# Notebook: Variants of a Minibinder Against Thermococcus Prenyltransferase

The target was a prenyltransferase from Thermococcus; the sequence shown may be one domain of it.

Target sequence: MIVESLVEYARRGRVDVALKYLREEEDPIIKAELLSEMLKSVERIEDYLVVKRELIKTVDYANDRKERAILLSIIGETLISTGEETEGVKFLKEAIKTAQRVPIPLWRAEALTGVGINLAKAGFYEDAYDLFTKAFEALIIARESGTKEAIPLASRIARSIVGAVDFVDDGHWAILFFRLAAEIYDFIGLRFPATLIRAKERIIERAIDGDLVYLRRLLAEDRIDDAILLTRYLPLEYRPLGLLEVAFWLYSTDHPELAKPLFDEAYETLRRIKSEKGTINELGISSIAIDFVKLGKPELASKLAGLIDREDFLSEVLSRVAVAHYRSGDEFLARAIAHNIPDESIKRKTLQLIGGEAHVGYEQGLPVVSGGEKR

Starting binder, the first parent sequence: MRRLFRRLYSDFNNLFTEFLEELDEEFPDGSPDDPEKFQEIFQRYSRRRDFLLDRFARDFRRSLL

The predicted pose of the binder on its target:
């Protein structure tokens, strides 16, 4: 809510208004997080330089080494996000060093986690994982020292690692993040959260294997959250089919405004793959296209058919599209589509179903039993 | 501007972390022996999950107008 307001002021060139509001924020980390979102949104170079200067200045307000490490990592991630990779990496490297040198184990765990999150945001998954592991080591030390706050901090750190998976585009690293979070929960005896997280690991394992059958099962059970998780981590060759499955489910559950953009993304991805590699999964495409016809969306099935070169698959899809348009009253369109069916047998049967007057008696080289119809 | 699919994933992942937080608050000693309380939390999570798409659709629809 407040982040969205500040971002909007920054986007509109009203950085002066946003900065006036931020002047009253006393927590340097909250201030830096808000400045980070503003910097990612400004459009004018003068505004960029002003917000960047204010962001970097937040390090001067750090109360301890833990806060300093986290602030440096926010700056580093932000600069990478805005295209200043070299400077951003320098800030991230300093953040890592600073966090590792925090002497109090409980505070060190917090610092390592905070820096790790920003490493994950910046795309440095291995470094993030390493810092999270070291945060866990620091939690173990804190608990062994009798620090009672280690338990609630451990659960908070585990949740932070789960949240950081949002930034992880690689399924193998996502599994490792979840696994570590579950291990932290096991360490403090919270078996239910650990079990729930491990269920997410197993879904990503299915995604890495391209398991569209399991995806369809999740959707049939209305487990949309798990279906979206699976689809996110599908290999590129499977991902557009996963998006089509999710879009189909969204159409079938009355969310067409969400379904359409996903369908369009899947279609464009398939077009690009076909252009670059020369082939695509035409069986999978034809299967979901037929499902779209059954759903009452023959126009979407027709669009997918444009990607199909195999005549048997294309003929089956076009036949069903033609019949669906005919039954909805679009006879001209139905006939036009039917005449484009490559397989002559399927074309003929389709035209008969929609009232076409294929000259059945003369096709295929047969003598015409023609004199009997009209004279 | 964020792609719709990534936004949906982010919202569901955030909801999951909120669910975990609620479990951690209600079962802080790691030995949940109150199945009625667990059921309440899970049902709340399930309702929020079920309504998330409707809320997201309304917000997305409004952004198009």
């Amino acid at each position: 809510m407040i982040v969205e307001s500040l971002v909007e002021y920054a986007r509109r060139g009203r950085v002066d208004v946003a900065l006036k509001y931020l002047r009253e924020e006393e927590d340097p980390i909250i201030k830096a997080e808000l400045l980070s979102e503003m910097l990612k949104s400004v459009e004018r170079i003068e505004d960029y330089l002003v917000v960047k200067r204010e962001l970097i200045k937040t390090v001067d307000y750090a109360n301890d080494r833990k806060e300093r490490a986290i602030l440096l990592s926010i700056i580093g991630e932000t600069l990478i996000s805005t295209g200043e990779e070299t400077e951003g990496v320098k800030f991230l490297k300093e953040a890592i060093k600073t966090a590792q040198r925090v002497p109090i184990p409980l505070w060190r765990a917090e610092a390592l986690t905070g820096v790790g999150i920003n490493l994950a945001k910046a795309g440095f998954y291995e470094d993030a994982y390493d810092l999270f592991t070291k945060a866990f080591e620091a939690l173990i030390i804190a608990r062994e020292s009798g620090t009672k706050e280690a338990i609630p901090l451990a659960s908070r750190i585990a949740r932070s690692i789960v949240g950081a998976v949002d930034f992880v585009d690689d399924g193998h690293w996502a599994i490792l993040f979840f696994r570590l979070a579950a291990e932290i929960y096991d360490f403090i005896g919270l078996r239910f959260p650990a079990t729930l997280i491990r269920a997410k690991e197993r879904i990503i394992e299915r995604a890495i294997d391209g398991d569209l059958v399991y995806l369809r099962r999740l959707l049939a059970e209305d487990r949309i959250d798990d279906a979206i998780l699976l689809t996110r981590y599908l290999p590129l060759e499977y991902r557009p089919l996963g998006l089509l499955e999710v879009a189909f489910w969204l159409y079938s559950t009355d969310h067409p405004e969400l379904a359409k953009p996903l369908f369009d993304e899947a279609y464009e991805t398939l077009r690009r793959i076909k252009s670059e590699k020369g082939t695509i999964n035409e069986l999978g495409i034809s299967s979901i296209a037929i499902d779209f016809v059954k759903l009452g969306k023959p126009e979407l099935a027709s669009k997918l058919a444009g990607l199909i070169d195999r005549e048997d698959f294309l003929s089956e899809v076009l036949s069903r599209v033609a019949v669906a348009h005919y039954r909805s009253g679009d006879e001209f369109l139905a006939r036009a589509i039917a005449h484009n069916i490559p397989d002559e047998s399927i074309k003929r049967k389709t035209l008969q179903l929609i009232g076409g007057e294929a000259h059945v008696g003369y096709e295929q080289g047969l003598p015409v039993v023609s004199g009997g119809e009209k004279r | 501007m964020r792609r719709l699919f990534r936004r949906l994933y982010s919202d569901f992942n955030n909801l999951f972390t909120e669910f975990l937080e609620e479990l951690d608050e209600e079962f802080p000693d790691g030995s949940p022996d109150d199945p009625e309380k667990f059921q309440e939390i899970f049902q709340r999570y399930s309702r929020r999950r079920d309504f998330l798409l409707d809320r997201f659709a309304r917000d997305f629809r409004r952004s198009l107008l």

Structures and outcomes alike were computed, not measured: each reported effect rests on how a structure prediction model scored the interface.

## 1. Arg6, Phe16 and Phe19

This variant put phenylalanine in place of Arg6, arginine in place of Phe16 and serine in place of Phe19, all on the binder's first helix. It ranked far lower than the parent sequence, which stayed as it was. In the parent, Arg6 paired with target Asp166, Phe16 lay against target Val162, Leu196, Ile197 and Lys200, and Phe19 touched Leu196. The variant's predicted placement was too uncertain to read new contacts from. A positive charge at position 16, among nonpolar residues and a lysine, probably fitted poorly, but the three substitutions were not separated.

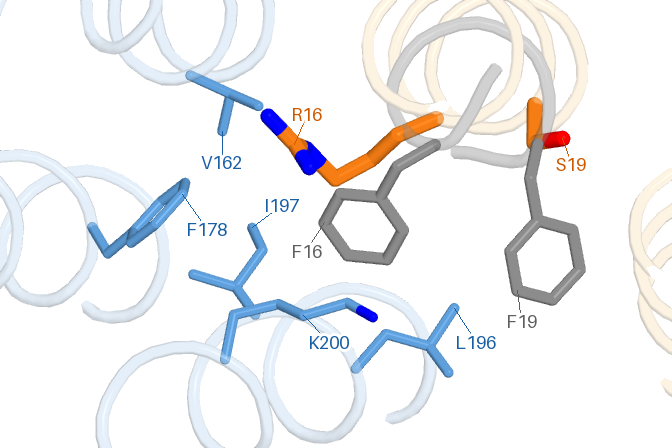
Arginine in place of Phe16 and serine in place of Phe19, near target Val162, Phe178, Leu196, Ile197 and Lys200; old side chains are gray, new ones orange and target residues blue. Throughout, dashed lines are the polar contacts of just the one model drawn; the text counts only contacts that most of the models share.

## 2. Asp24

Glutamate in place of Asp24, near the end of the first helix, improved predicted binding, and the substitution was carried forward. Asp24 had already formed a salt bridge with target Arg159 and a hydrogen bond to Tyr185. Glu24 kept both, added a hydrogen bond to Ser155 and reached Leu190. The likely reason is size: the same charge on a longer side chain could touch more of the target. Elsewhere, binder Glu21 also gained a salt bridge with Arg159, while Arg6 lost its pairing with Asp166.

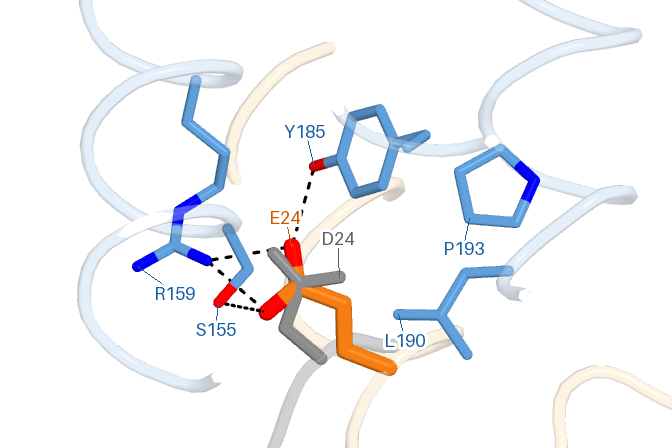
Glutamate in place of Asp24, near target Ser155, Arg159, Tyr185, Leu190 and Pro193.

## 3. Arg2, Pro28 and Ser46

Here serine took the place of Arg2, arginine that of Pro28, and glutamine that of Ser46. Predicted affinity was higher than the parent's, and all three substitutions were carried forward together. Arg2, in the loop before the first helix, had only grazed target Glu265; Ser2 hydrogen-bonded to it through both backbone and side chain. Arg28, in the loop between helices, touched Leu190 as slightly as the proline had, and position 46 on the second helix had no consistent target contact either way. Binder Asp33 also gained a salt bridge with target Arg191. The new bonds at Glu265 may have helped, but no variant isolated them.

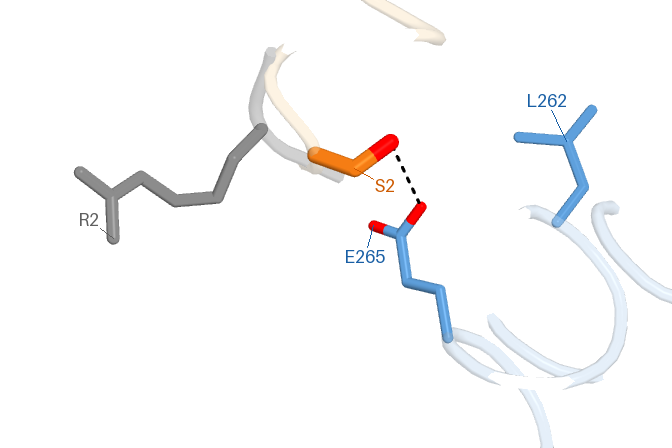
Serine in place of Arg2, near target Leu262 and Glu265.

## 4. Phe27

With glutamate in place of Phe27, at the end of the first helix, predicted binding was essentially unchanged, and the parent sequence was kept. Phe27 had lain against target Phe192; Glu27 touched neighboring Leu190 instead, and binder Asp33 lost its own contact with Phe192. One modest contact was exchanged for another, which may be why the ranking hardly moved.

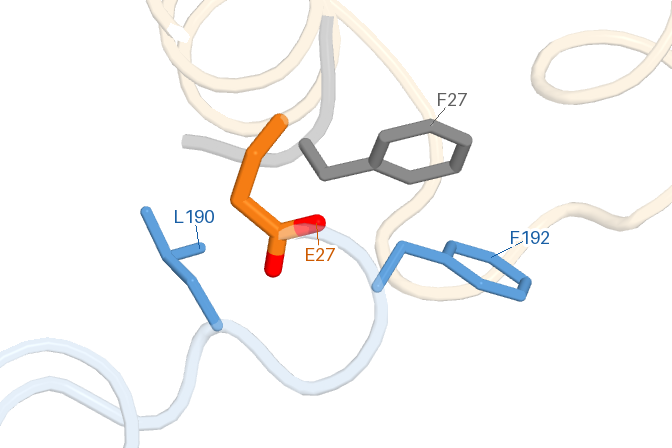
Glutamate in place of Phe27, near target Leu190 and Phe192.

## 5. Pro35

Glutamate in place of Pro35, at the start of the second helix, ranked about level with the parent, which was retained. The proline had made only slight contact with target Phe192. Glu35 lay more firmly against it and formed a salt bridge with Arg191. Since binder Asp33 already paired with that arginine, a second acid perhaps added little.

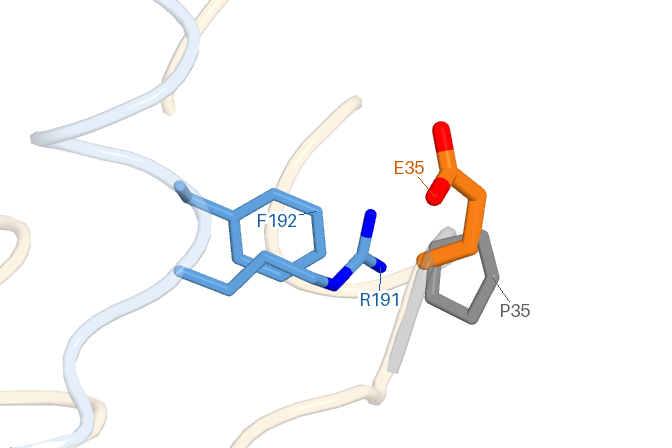
Glutamate in place of Pro35, near target Arg191 and Phe192.

## 6. Asn13, Phe19 and Leu53

The next variant carried histidine in place of Asn13, valine in place of Phe19 and histidine in place of Leu53. It ranked lower, so the parent sequence stood. On the first helix, His13 kept a hydrogen bond to the backbone of target Val162 and touched more residues, but lost the bond to Asp166. Val19 only grazed Leu196, where Phe19 had made fuller contact. On the second helix, His53 kept Trp249 and His255 but lost Leu250. The smaller, less nonpolar side chains at 19 and 53 may have cost contact, though the drop cannot be assigned to any one substitution.

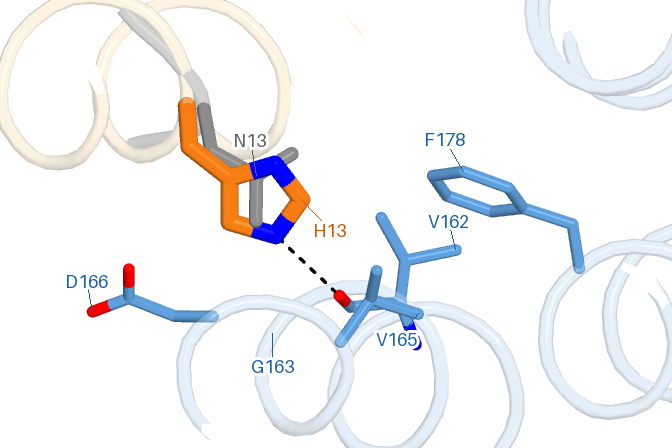
Histidine in place of Asn13, near target Val162, Gly163, Val165, Asp166 and Phe178.

## 7. Phe16

Aspartate in place of Phe16, midway along the first helix, reduced predicted binding, and the parent was unchanged. Asp16 gained a salt bridge with target Lys200 but gave up Val162, Leu196 and Ile197, and its charge sat near target Asp225. The single new ion pair probably did not repay the loss of a large nonpolar surface.

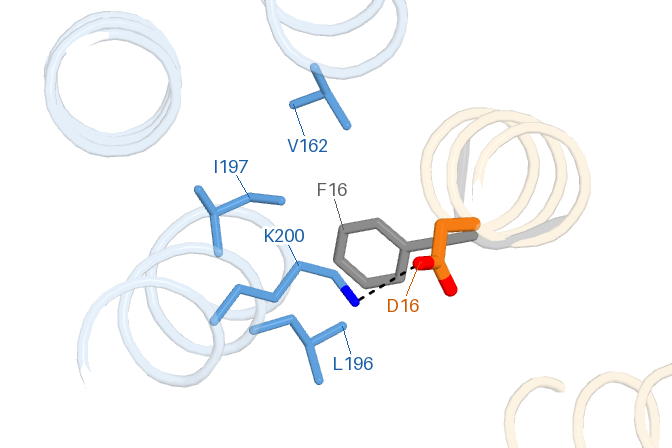
Aspartate in place of Phe16, near target Val162, Leu196, Ile197 and Lys200.

## 8. Leu4, Phe38 and Arg49

Arginine in place of Leu4, isoleucine in place of Phe38 and histidine in place of Arg49 made up this variant. Predicted affinity was far lower, and none of the three was kept. Leu4, on the first helix, had touched target Leu258, Pro261 and Leu262; Arg4 kept only Pro261. On the second helix, Ile38 lost the contacts Phe38 had made with Phe192 and Leu196, and His49 still touched Asp225 but lost the salt bridge to it. Losses of nonpolar contact and of charge pairing may both have contributed, in unknown shares.

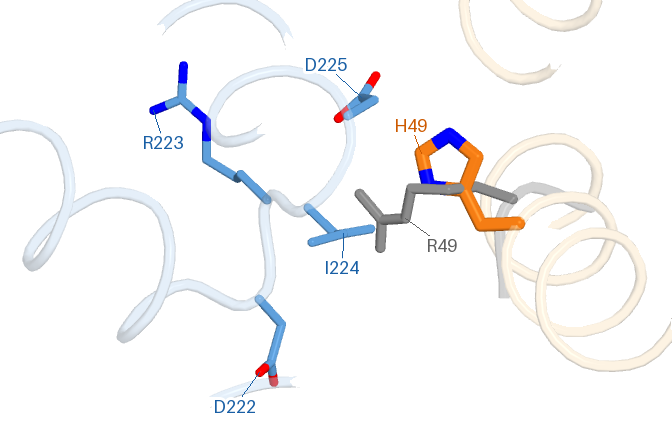
Histidine in place of Arg49, near target Asp222, Arg223, Ile224 and Asp225.

## 9. Glu24

Proline in place of Glu24 ranked lower than the parent sequence, which was kept. Glu24 had held target Arg159 by a salt bridge and Ser155 and Tyr185 by hydrogen bonds; Pro24 made no consistent target contact. Two further salt bridges, binder Glu21 to Arg159 and binder Asp33 to Arg191, also disappeared. Proline's side chain has neither charge nor hydrogen-bonding groups, so it could not replace what the glutamate did.

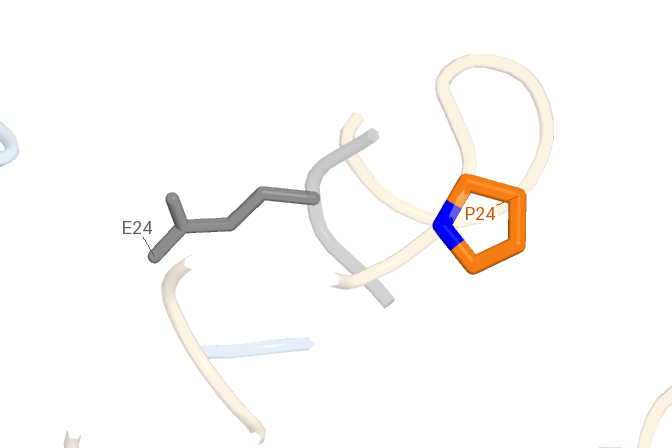
Proline in place of Glu24, with the old binder laid onto the new pose; no target residue is close enough to be drawn.

## 10. Thr17

Leucine in place of Thr17, on the first helix, left predicted binding about where it was, and the parent remained. Thr17 had touched target Val162; the larger Leu17 also reached Arg159 and Gly163. Meanwhile binder Leu20 lost Tyr185 and Ile197, and Glu21 lost its salt bridge with Arg159. The local gain was probably offset by these losses.

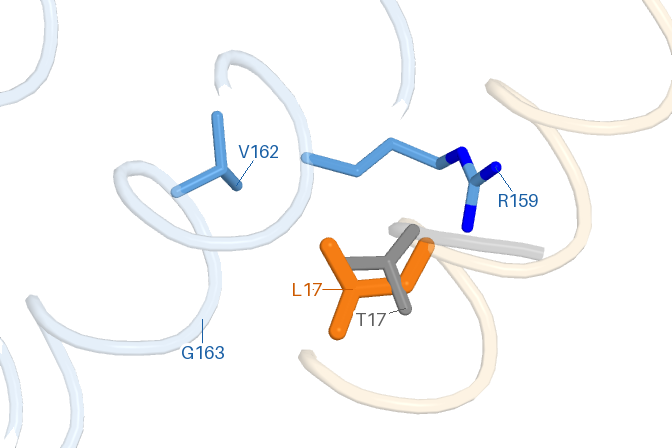
Leucine in place of Thr17, near target Arg159, Val162 and Gly163.

## 11. Arg58

Aspartate in place of Arg58, on the second helix, ranked much the same as the parent, which was not replaced. Arg58 had no consistent target contact, and Asp58 gained none, though its negative charge lay near target Glu257. Binder Arg28 picked up contacts with Ile151 and Ser155, while Leu4 lost Leu258. A residue with so little contact would be expected to matter little.

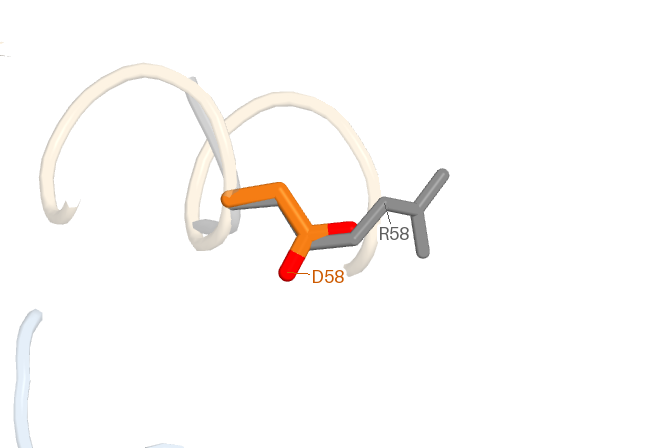
Aspartate in place of Arg58; no target residue is close enough to be drawn.

## 12. Phe60

In this variant methionine stood in place of Phe60, on the second helix. The ranking barely differed, and the parent sequence was kept. Phe60 had touched target Glu257, Leu258 and Pro261; Met60 kept the first two. Methionine is also large and nonpolar, which may explain why the exchange was tolerated.

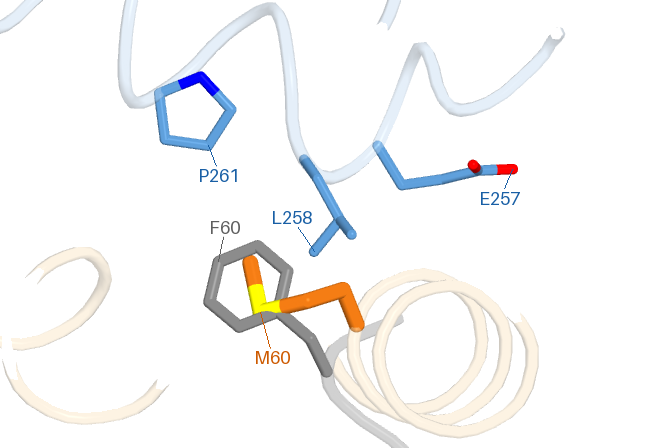
Methionine in place of Phe60, near target Glu257, Leu258 and Pro261.

## 13. Ser10

Histidine in place of Ser10, on the first helix, gave no real change in predicted affinity, and the parent stood. Both side chains hydrogen-bonded to target Asp166, with the larger His10 touching it more broadly. Binder Asn13 lost its own bond to Asp166, which may have cancelled any gain.

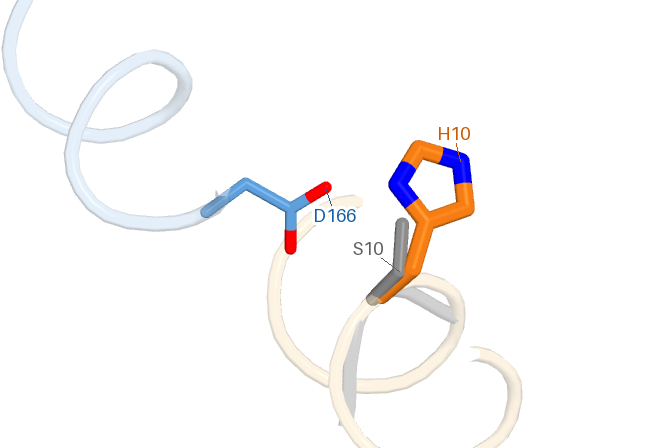
Histidine in place of Ser10, near target Asp166.

## 14. Tyr9, Leu23 and Phe27

Three first-helix substitutions came together: histidine in place of Tyr9, alanine in place of Leu23 and glutamate in place of Phe27. Predicted binding was roughly unchanged, and the parent was retained. His9 kept the hydrogen bond to target Arg232 and most of its neighbors, losing Asp166. Ala23 moved from Pro193 to Phe192, and Glu27 bonded to the backbone of Arg191 and Phe192. Histidine, also aromatic and polar, may have been a fair stand-in for tyrosine, though individual effects could have masked one another.

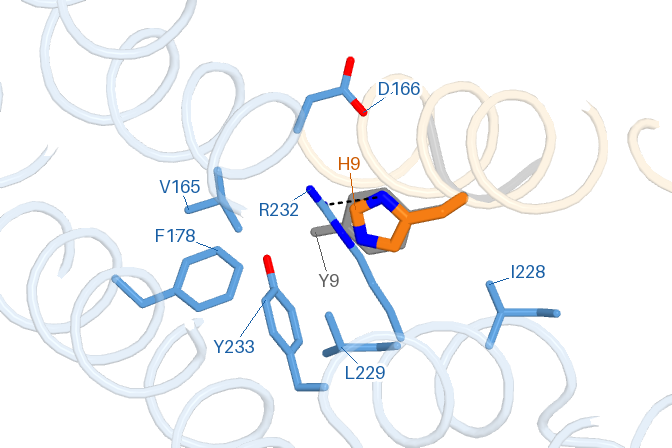
Histidine in place of Tyr9, near target Val165, Asp166, Phe178, Ile228, Leu229, Arg232 and Tyr233.

## 15. Phe19, Tyr45 and Ala57

Alanine in place of Phe19, lysine in place of Tyr45 and arginine in place of Ala57 ranked far lower together, and the parent was unchanged. Ala19 lost target Leu196. On the second helix, Lys45 formed a salt bridge with Asp225 but sat near Lys200, and binder Arg49 lost its own salt bridge with Asp225. Arg57 exchanged contact with Leu258 for a hydrogen bond to the backbone of Asp254. The new lysine may have displaced Arg49 from their shared partner, but the contributions remain unresolved.

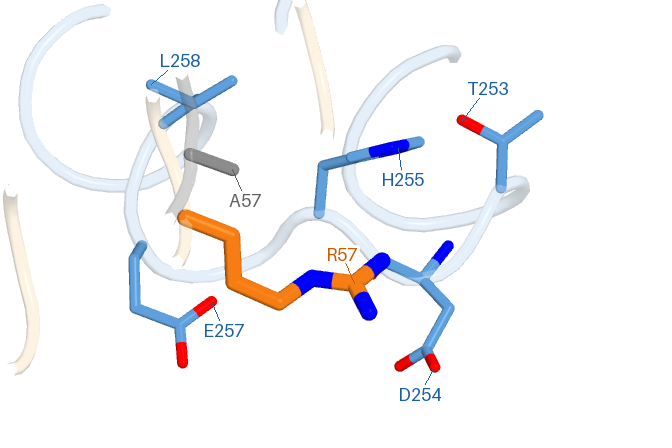
Arginine in place of Ala57, near target Thr253, Asp254, His255, Glu257 and Leu258.

## 16. Arg6, Glu26 and Phe27

Methionine in place of Arg6, isoleucine in place of Glu26 and glutamate in place of Phe27 left the ranking about level, so the parent was kept. Met6 gave up a salt bridge with target Asp169 and lay against Arg232 instead. Position 26 had no consistent target contact before or after. Glu27 touched Leu190 and Phe192 and bonded to the backbone of Arg191 and Phe192. Removing Arg6's charge also removed its repulsion from Arg232, which may have softened the loss.

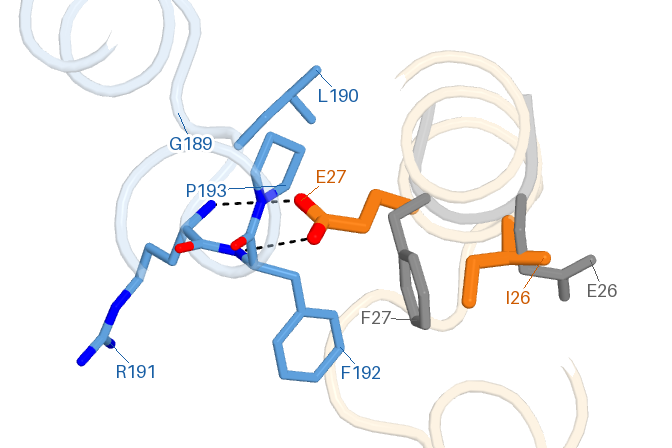
Glutamate in place of Phe27 and isoleucine in place of Glu26, near target Gly189, Leu190, Arg191, Phe192 and Pro193.

## 17. Glu21

Lysine in place of Glu21, on the first helix, left predicted affinity about the same, and the parent sequence stayed. Lys21 still touched target Arg159 but lost the salt bridge to it. Binder Glu24 still paired with that arginine, which may be why the loss counted for little.

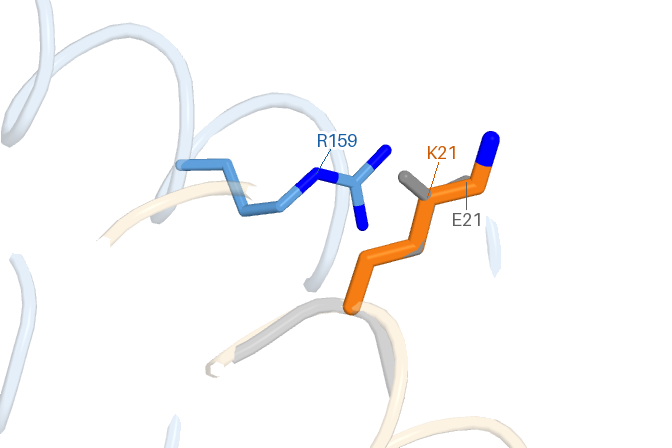
Lysine in place of Glu21, near target Arg159.

## Final sequence and what the predictions favor

The best-ranked sequence carried serine at 2, glutamate at 24, arginine at 28 and glutamine at 46, and ranked far higher than the starting design.

Final sequence: MSRLFRRLYSDFNNLFTEFLEELEEEFRDGSPDDPEKFQEIFQRYQRRRDFLLDRFARDFRRSLL

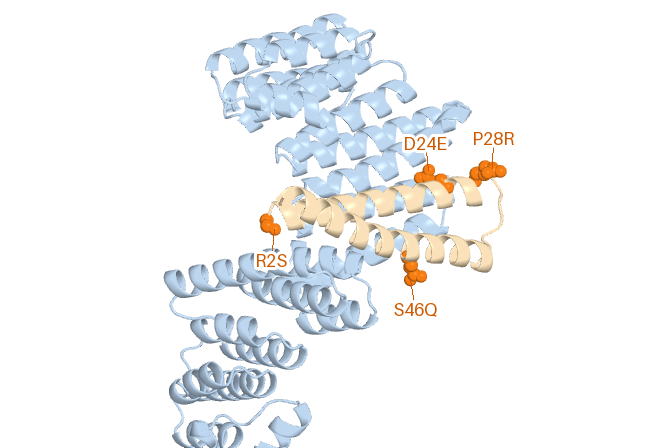
The whole final complex, with the target pale blue, the binder pale orange and the side chains that differ from the start shown as orange spheres.

The predictions favored a large nonpolar side chain at binder position 16, facing target Val162, Leu196 and Ile197. Aspartate there ranked lower on its own, and arginine was part of a variant that ranked far lower. At position 24 they favored a long acid: glutamate ranked above aspartate, and proline below glutamate, in keeping with its bonds to Arg159, Ser155 and Tyr185.

Other lessons are less certain. Phe19 was replaced by serine, valine and alanine, each time in a variant that ranked lower, but always alongside other substitutions. Keeping nonpolar side chains at 4, 38 and 53, and Arg49 opposite target Asp225, is likewise prudent rather than proven. Serine at position 2 offers bonds to Glu265, though its share of the gain is unknown.

Several positions looked tolerant. Single substitutions at 10, 17, 21, 27, 35, 58 and 60 hardly changed the ranking, even when they added contacts or a salt bridge. What this target appears to want is a nonpolar core along the first helix, with well-matched charges around it. The predictions advise against placing a charge at position 16 or proline at 24, and against counting a new contact as a gain without checking what was lost elsewhere.